Mutating a minibinder against a 2'-5' RNA ligase

The target is a 2'-5' RNA ligase from Streptomycetaceae, or possibly one domain of it.

Target sequence: MKAFHPTFGRQPWPDGVRVLQVYALPDLSAGSALRTLLGDLRKSLAGFPVVPVPDDHAHITLDMITSTPPDAIGEAERRELADRLRTAVAGTGPLVLQAGSPLAYRTGVRLDLHPDHQLAVLQHRVRSAIHQVCGPDSTAYPLGVLHMTAGYAAADVDTDELAQVIHRVRPGHAPFTVRRIELIEVYWQRVPVDGSDASGRRIRWDTVAAVPLDDVPTAGLHATSDSR

Starting binder, the first template: GLSSEEAVEIARGLPPGSPEMKEVQRQFFENVKADQAQYQAELAAILASDSDDDDEDNPKSVPGRVKRLKRAYAPEQ

Computed backbone of the complex, before any changes:
């Protein structure tokens, strides 16, 4: 596992530079299974130079606006983008998923997500909404596998050692619900790592618009048979 | 203009909203835009090539070359 350095594609992302993005956020109500899993992972990672993602920054990246700095996007365009995102989530109820297993990734620790097909549909609708406001070149980078990052490596880590430690976390899966997406300005903050000269990275953001999903389950193909 | 690596070195310790930080930001987004154009050109070149191998685990197949290209350009979050 290699130290995490924030990038966009092949381009280093400078600390404090903001990128406009859309995240799905998990419900982390007190006593949630996901909060317990994230806490247990944080404990298991304490012996490694890995900066944990705090509970209030648990996130699923849906898309990124890579064509334009956030401060070049005016108030009217920001309002239009938020309105198009509200349209994109229309008819989508709470999404219930499982987080896990924990995975040792190339630059950190990730939670896999399953089933993820409803999140993938939402991701496509979000991208379409961004393209309608900002144009098709605004999101030109490919998106990877849907996941939730649990921590970013601050230094090189023995992947085999770390993988054995996180594999022992039990339960290794947690149910969670997505109840909203957010339009956000994302940036990276340098953080000290205990017992190391290395600097880690913590993800940071400011919310531009919170967009709640509907209060009812996703209306999918089943709703079309009932909505005569 | 500045490379993204030069921009990272210059950005260290700059105040938010300073003229220097604004130039770092401008250059970063210009480099990202150029990088996205390069990704699209490389993808188009792969998709225009002829291959009879559909195995994405074969590094010489069109699906395998697309998979590797996407991995090289996918942002890390």
């Amino acid at each position: 596992m290699k130290a995490f350095h924030p990038t966009f594609g092949r381009q280093p992302w400078p600390d404090g530079v903001r990128v406009l993005q859309v995240y799905a956020l998990p419900d982390l109500s007190a006593g949630s299974a996901l909060r317990t899993l994230l806490g247990d992972l944080r404990k298991s990672l304490a012996g490694f130079p890995v900066v944990p993602v705090p509970d209030d920054h648990a996130h699923i990246t849906l898309d990124m606006i890579t064509s334009t700095p956030p401060d070049a996007i005016g108030e009217a365009e920001r309002r239009e983008l938020a309105d198009r995102l509200r349209t994109a989530v229309a008819g989508t109820g709470p999404l219930v998923l499982q987080a896990g297993s924990p995975l040792a990734y190339r630059t950190g620790v990730r939670l896999d997500l399953h089933p993820d097909h409803q999140l993938a549909v939402l991701q496509h609708r979000v991208r379409s909404a961004i393209h309608q406001v900002c144009g098709p070149d605004s999101t030109a980078y490919p998106l990877g596998v849907l996941h939730m990052t649990a921590g970013y490596a601050a230094a090189d880590v023995d992947t085999d050692e770390l993988a054995q430690v996180i594999h022992r976390v039990r339960p290794g899966h947690a149910p969670f619900t997505v109840r909203r997406i957010e339009l956000i300005e994302v940036y990276w903050q340098r953080v000290p790592v205990d017992g190391s000269d290395a600097s880690g990275r913590r993800i940071r953001w400011d919310t531009v618009a919170a967009v709640p999903l509907d209060d009812v389950p996703t209306a999918g193909l089943h709703a079309t048979s009932d909505s005569r | 203009g500045l490379s993204s690596e030069e921009a990272v070195e210059i950005a260290r310790g700059l105040p938010p909203g300073s003229p220097e930080m604004k130039e770092v930001q401008r250059q970063f987004f210009e480099n990202v835009k150029a990088d996205q154009a390069q990704y699209q050109a490389e993808l188009a070149a792969i998709l225009a090539s002829d291959s009879d191998d559909d195995d994405e685990d074969n590094p010489k197949s069109v699906p395998g070359r697309v998979k590797r290209l996407k991995r090289a350009y996918a942002p890390e979050q």

All structures and changes in binding below are computed predictions, and none has been checked by measurement.

Problem 1. Binder residue V8, in helix 1, rests against the target's loop prolines P12 and P14. In which direction does V8L push predicted binding? Solution. Nowhere; it stays about level. Leucine touches the same prolines as valine, so its extra carbon apparently finds no further surface to cover. The template keeps V8.

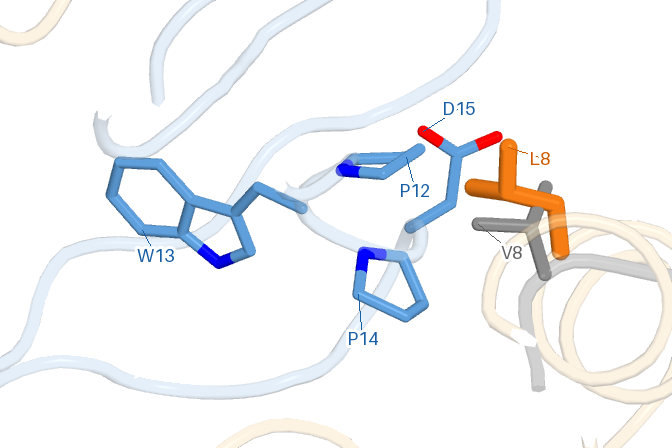
V8L beside target P12, W13, P14 and D15, with the old side chain in gray, the new one in orange and target residues in blue. Throughout, dashed lines are the polar contacts of just the one model drawn; some don't hold up in repeat predictions, and the text doesn't count them.

Problem 2. In binder helix 2, V32 lies against target Q11, T66 and Y141. Does V32L do anything to binding at all? Solution. Yes, it is predicted to strengthen it. Leucine retains those neighbors and also reaches target F8. Elsewhere, binder Q36 gains a hydrogen bond to the backbone of target A140, and binder Q77 meets target W188. The longer nonpolar side chain probably fills the space by the target's aromatic rings more completely. This mutant becomes the template.

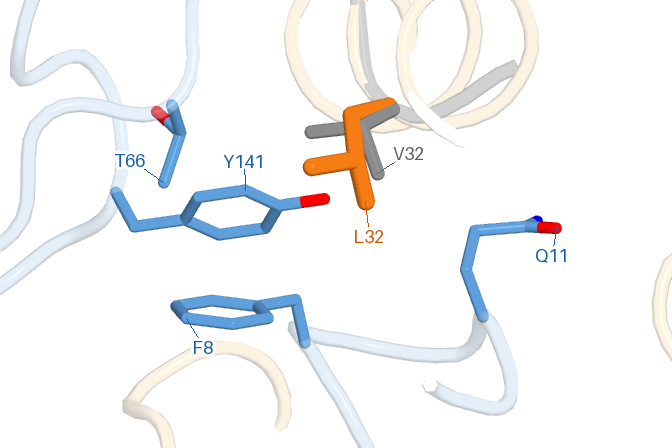
V32L among target F8, Q11, T66 and Y141.

Problem 3. Binder E5, in helix 1, only grazes target P12. If the template acquires E5D, which way does modelled binding move? Solution. Probably nowhere; it stays flat. Aspartate keeps the negative charge and the glancing contact, which may be why shortening the side chain matters little. Binder F29 loses touch with target V19, and binder E76 loses its salt bridge to target R106, without evident cost. E5 stays.

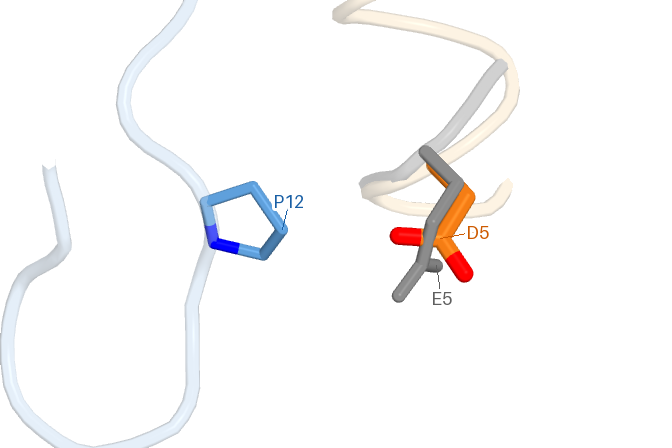
E5D next to target P12.

Problem 4. In binder helix 1, R12 leans on target R190, bringing like charges close together. Is the binder predicted to bind better with R12Y? Solution. No, about the same. Tyrosine lies against R190 without the positive charge, while the backbone of binder Q77 loses a hydrogen bond to target Y152. Any relief from repulsion seems small or offset, and the template retains R12.

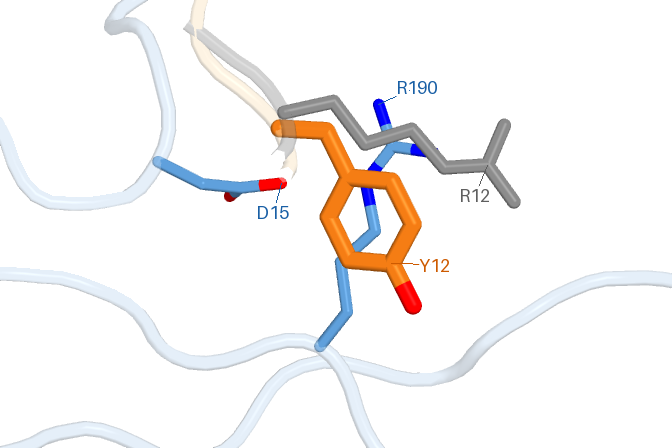
R12Y with target D15 and R190.

Problem 5. Binder A72, in helix 3, makes only faint contact with target G9. In which direction does A72Y push computed binding? Solution. Neither up nor down. The tyrosine lies along target R10 and hydrogen bonds to it. However, the binder's neighboring Y73 stops packing against target R10 and Y141, and binder Q77 leaves target W188. The new ring may simply trade its neighbor's contacts for its own. The mutation is not kept.

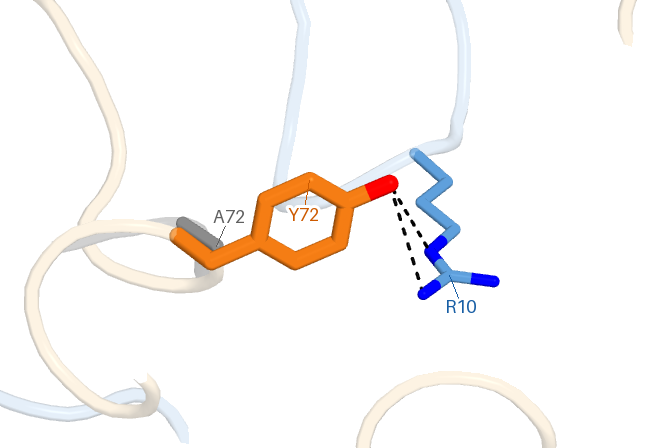
A72Y alongside target R10.

Problem 6. In binder helix 2, N31 sits against target Q11. Does N31L do anything to predicted binding? Solution. Not really, it is neutral. Leucine also touches Q11, suggesting that this contact does not need an amide. Binder Q25 gains a hydrogen bond to the backbone of target R18, but binder S4 loses its bond to Q11, and binder V24 and Q77 part from target P14 and W188, respectively. The template is unchanged.

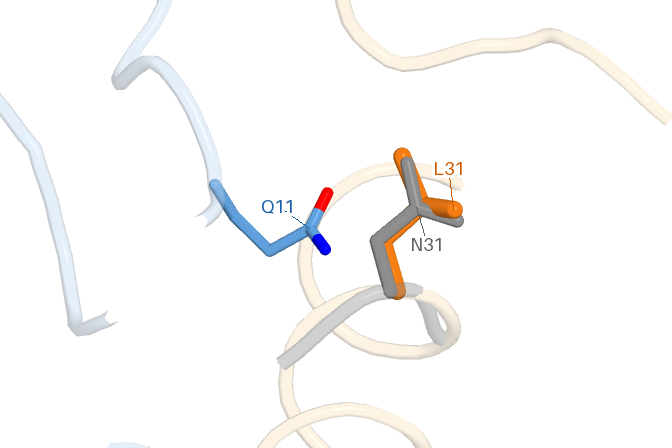
N31L beside target Q11.

Problem 7. The template's R12, in helix 1, still touches the like-charged target R190. Supposing it acquires R12I, which way is binding expected to move? Solution. Most likely nowhere. Isoleucine keeps the contact with R190, and binder Y73 gains a hydrogen bond to target R10. With aromatic and branched replacements both matching arginine, neither shape nor charge appears to count for much here. R12 remains.

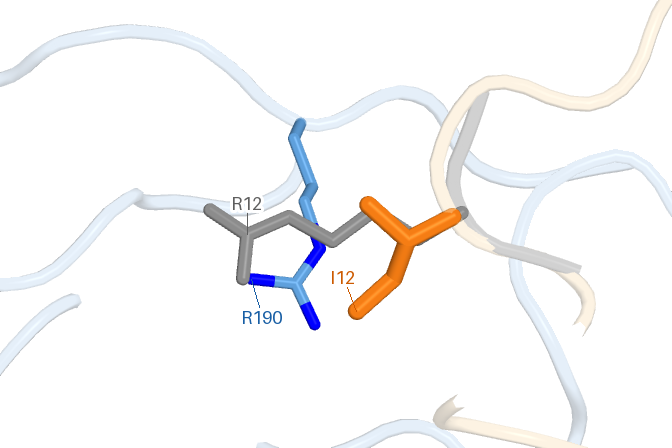
R12I next to target R190.

Problem 8. Binder V8 offers a nonpolar patch of helix 1 to target P12 and P14. Does the binder hold the target better with V8E? Solution. No, the prediction is about the same. Glutamate finds no lasting contact, binder S4 loses its hydrogen bond to target Q11 and its packing against P12, and binder R12 no longer has its charge near target R190. Binder F28, meanwhile, reaches target V19. A carboxylate is a poor partner for proline rings, so the level result suggests that valine's contacts are worth little or are compensated. V8 is retained.

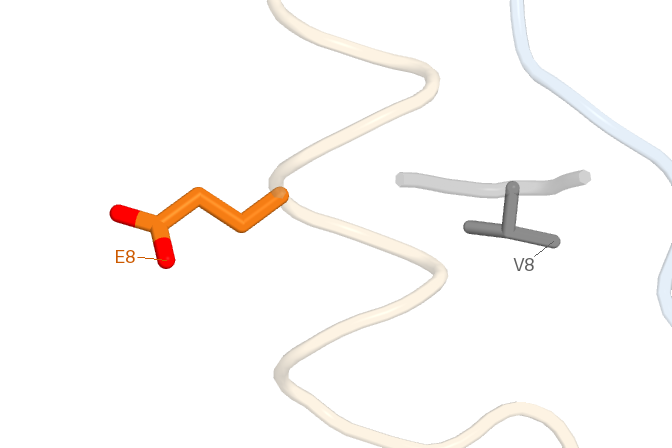
V8E with the old binder laid onto the new pose, where no target residue is near enough to be drawn.

Problem 9. In binder helix 3, R71 has no consistent partner on the target. In which direction does R71L push modelled binding? Solution. Nowhere; it stays put. Leucine just brushes target R106, and binder Y73 gains a hydrogen bond to target R10. The position is probably too peripheral for a hydrophobic side chain to bury useful surface. The template keeps R71.

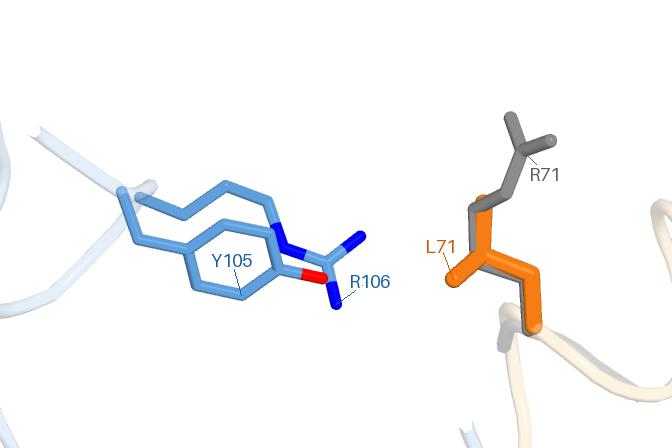
R71L near target Y105 and R106.

Problem 10. The mutation V8A trims the helix 1 side chain through which the binder touches target P12 and P14. Does it do anything to binding at all? Solution. Not really, it is computed to be neutral. Alanine makes no persistent contact, and binder F29 loses target V19. Since leucine, glutamate and alanine all fare like valine, position 8 seems to bear little load. This mutant is set aside.

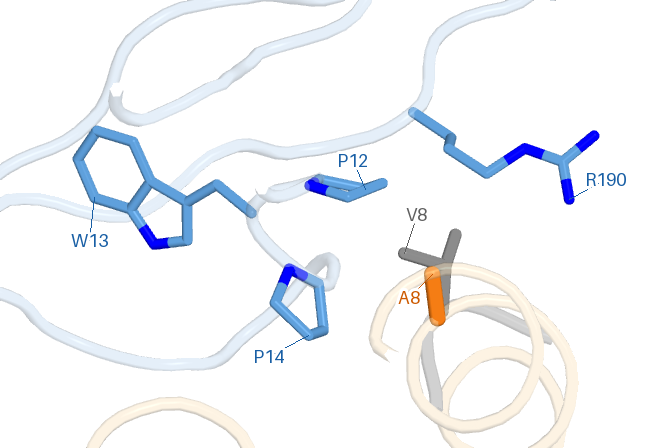
V8A with target P12, W13, P14 and R190.

Problem 11. In binder helix 2, F28 nestles among target F8, P12, W13, P14 and V17. If the template acquires F28W, which way does predicted binding move? Solution. Upward. Tryptophan keeps all these contacts, extends to target V19 and hydrogen bonds to the backbone of P12. Its larger ring and its NH donor, which phenylalanine lacks, plausibly suit a nonpolar hollow with an available carbonyl. Surrounding shifts may also contribute: binder E5 settles against P12, and binder Q25 and D35 gain hydrogen bonds to the target's R18 backbone and Q11, respectively. Binder V24, N31 and Q77 give up their respective contacts with target P14, Q11 and W188. The template now carries V32L and F28W.

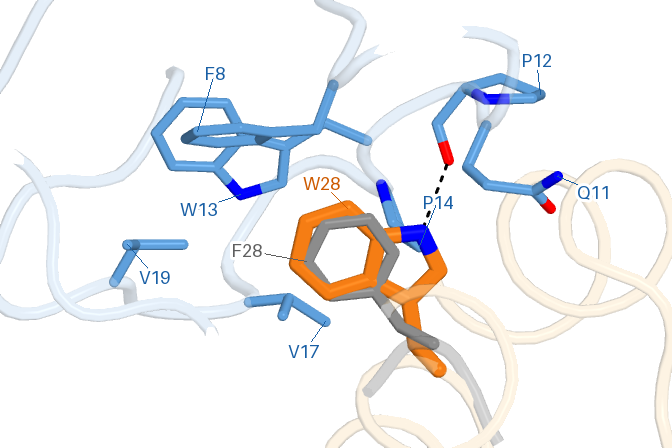
F28W among target F8, Q11, P12, W13, P14, V17 and V19.

Problem 12. Binder A7, in helix 1, scarcely reaches target P14. Is the binder expected to bind better with A7L? Solution. No, about the same. Leucine's contact with P14 is just as marginal, perhaps because the added bulk points away from the proline. Binder V24 regains P14, while binder A74 loses target P142. A7 stays.

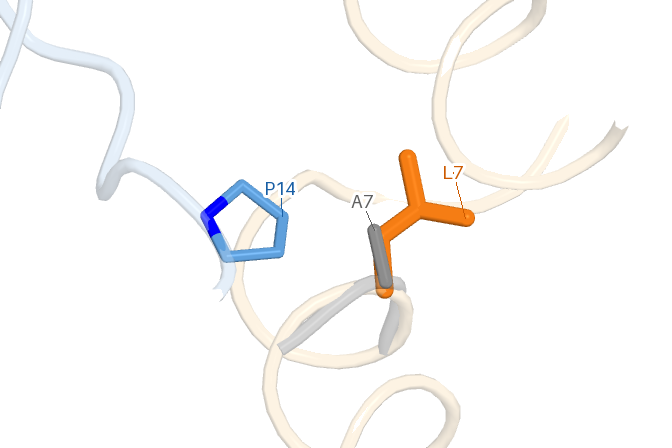
A7L near target P14.

Problem 13. In binder helix 2, F29 contacts target V19, T66, T68, P69 and P70. In which direction does F29L push predicted binding? Solution. Downward. Leucine holds on to T66, T68 and P69 but misses V19 and P70. The hydrogen bond from binder Q25 to target D71 also goes, as does the packing of binder Y73 against target G9. The likely reason is that a broad ring spans this patch, whereas leucine, though also hydrophobic, is too small. The template keeps F29.

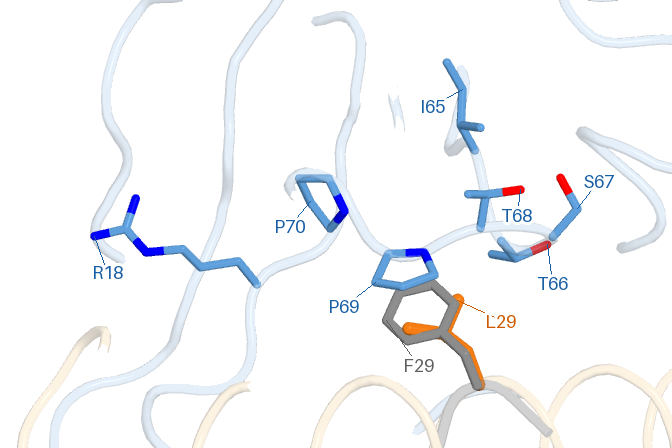
F29L with target R18 and the stretch from I65 to P70.

Problem 14. In the current template, R12 of helix 1 holds its positive charge near target R190. Does reversing that charge with R12E do anything to binding? Solution. Not really, it is neutral in the prediction. Glutamate does form a salt bridge with R190, but hydrogen bonds disappear between binder E76 and target T107, and between the binder's Q77 backbone and target Y152. Given the level results for tyrosine and isoleucine too, water may be screening the charges at this site. The mutation is not carried forward.

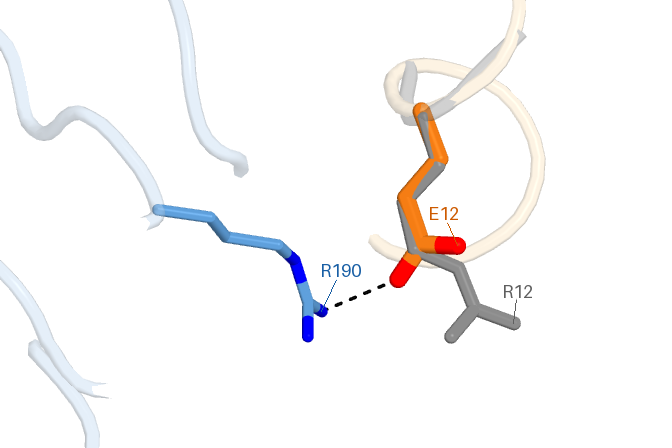
R12E beside target R190.

Problem 15. Binder A7 sits in helix 1 at the very edge of contact with target P14. Should the template acquire A7Y, where does computed binding go? Solution. Probably nowhere; it stays flat. Aromatic rings often stack well on proline, yet this tyrosine only skims P14, as leucine does. Placement, more than size, appears to limit the position. The template is unchanged.

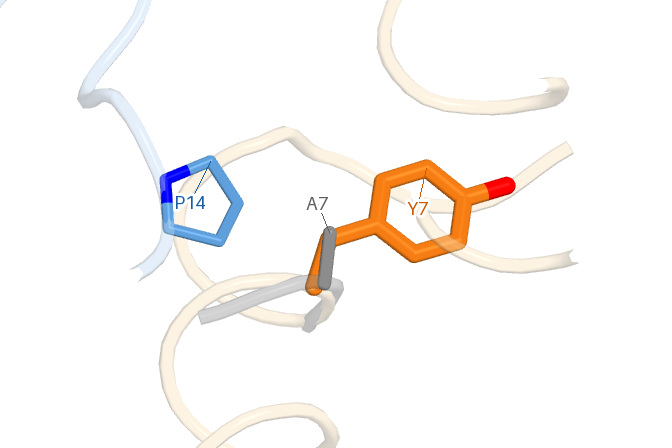
A7Y near target P14.

Problem 16. With W28 in the template, binder E5 in helix 1 now rests against target P12. Does the binder bind better with E5D in this setting? Solution. No, it is modelled as about the same. The shorter aspartate draws back to a light touch on P12. The mutation is thus neutral on both templates, which suggests that glutamate's closer contact adds little. E5 is kept.

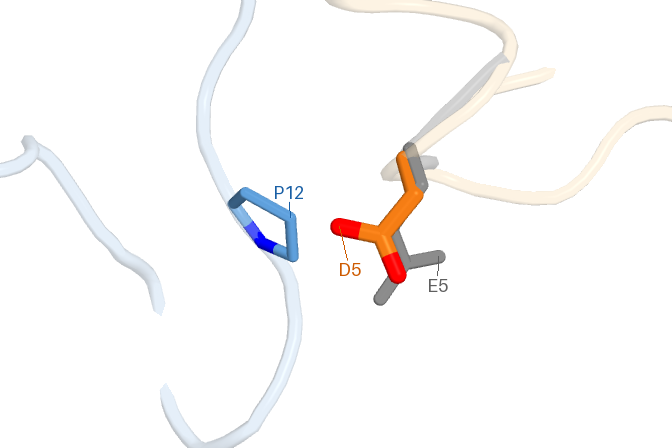
E5D beside target P12.

Problem 17. Binder Q77 ends the C-terminal loop, hydrogen bonding to target Q21 and Y23 through its side chain and to target H147, T149 and Y152 through its backbone. In which direction does Q77N push predicted binding? Solution. Nowhere to speak of. The shorter amide keeps Q21 and loses Y23, while the backbone keeps T149 and Y152 and exchanges H147 for target H59. This polar site seems to offer enough partners to accommodate either length. Q77 remains.

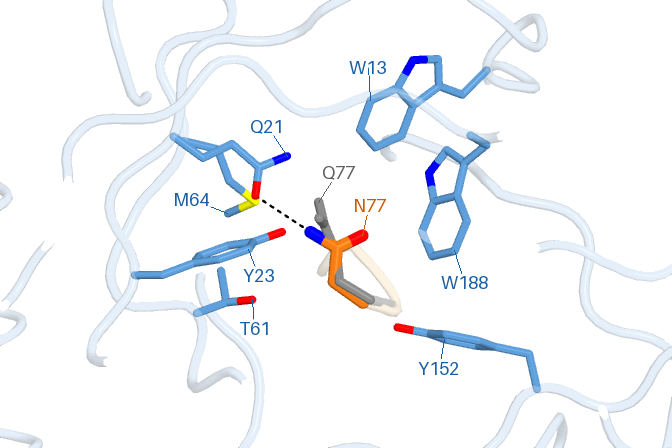
Q77N among target W13, Q21, Y23, T61, M64, Y152 and W188.

The best design of the series carries V32L and F28W, and it is predicted to bind far better than the starting binder, with a confidently modelled interface.

Final binder: GLSSEEAVEIARGLPPGSPEMKEVQRQWFENLKADQAQYQAELAAILASDSDDDDEDNPKSVPGRVKRLKRAYAPEQ

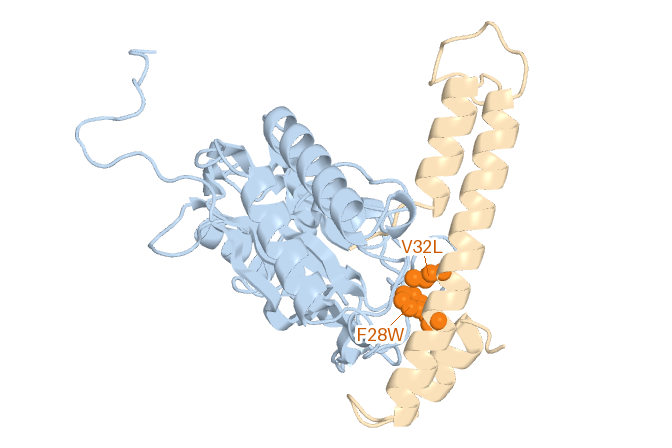
The whole final complex, with the target in pale blue, the binder in pale orange and the side chains that differ from the start as orange spheres.

For this target, the predictions favor large nonpolar side chains on one face of binder helix 2. At position 28 they prefer tryptophan to phenylalanine, covering target F8, P12 to P14, V17 and V19 while bonding to the P12 backbone. At position 29 they prefer phenylalanine to leucine, spanning target V19, T66 and T68 to P70. At position 32 they prefer leucine to valine, against target Q11, T66 and Y141.

Around this core, the model has binder Q25, D35 and Q36 supplying hydrogen bonds, binder E42 pairing with target R10, and binder Y73 and P75 lying against target Y141. None of these binder positions is mutated, so their individual worth is unknown. The binder's terminal residue sits in a polar site where glutamine and asparagine serve about equally.

The predictions argue against shrinking the helix 2 core, as F29L shows most directly. They also give little reason to expect gains from the substitutions tried at binder positions 5, 7, 8, 12, 31, 71 and 72, where even a new salt bridge or hydrogen bond leaves computed binding level. What they favor is a fuller fit at positions 28, 29 and 32, where the target already surrounds the side chain.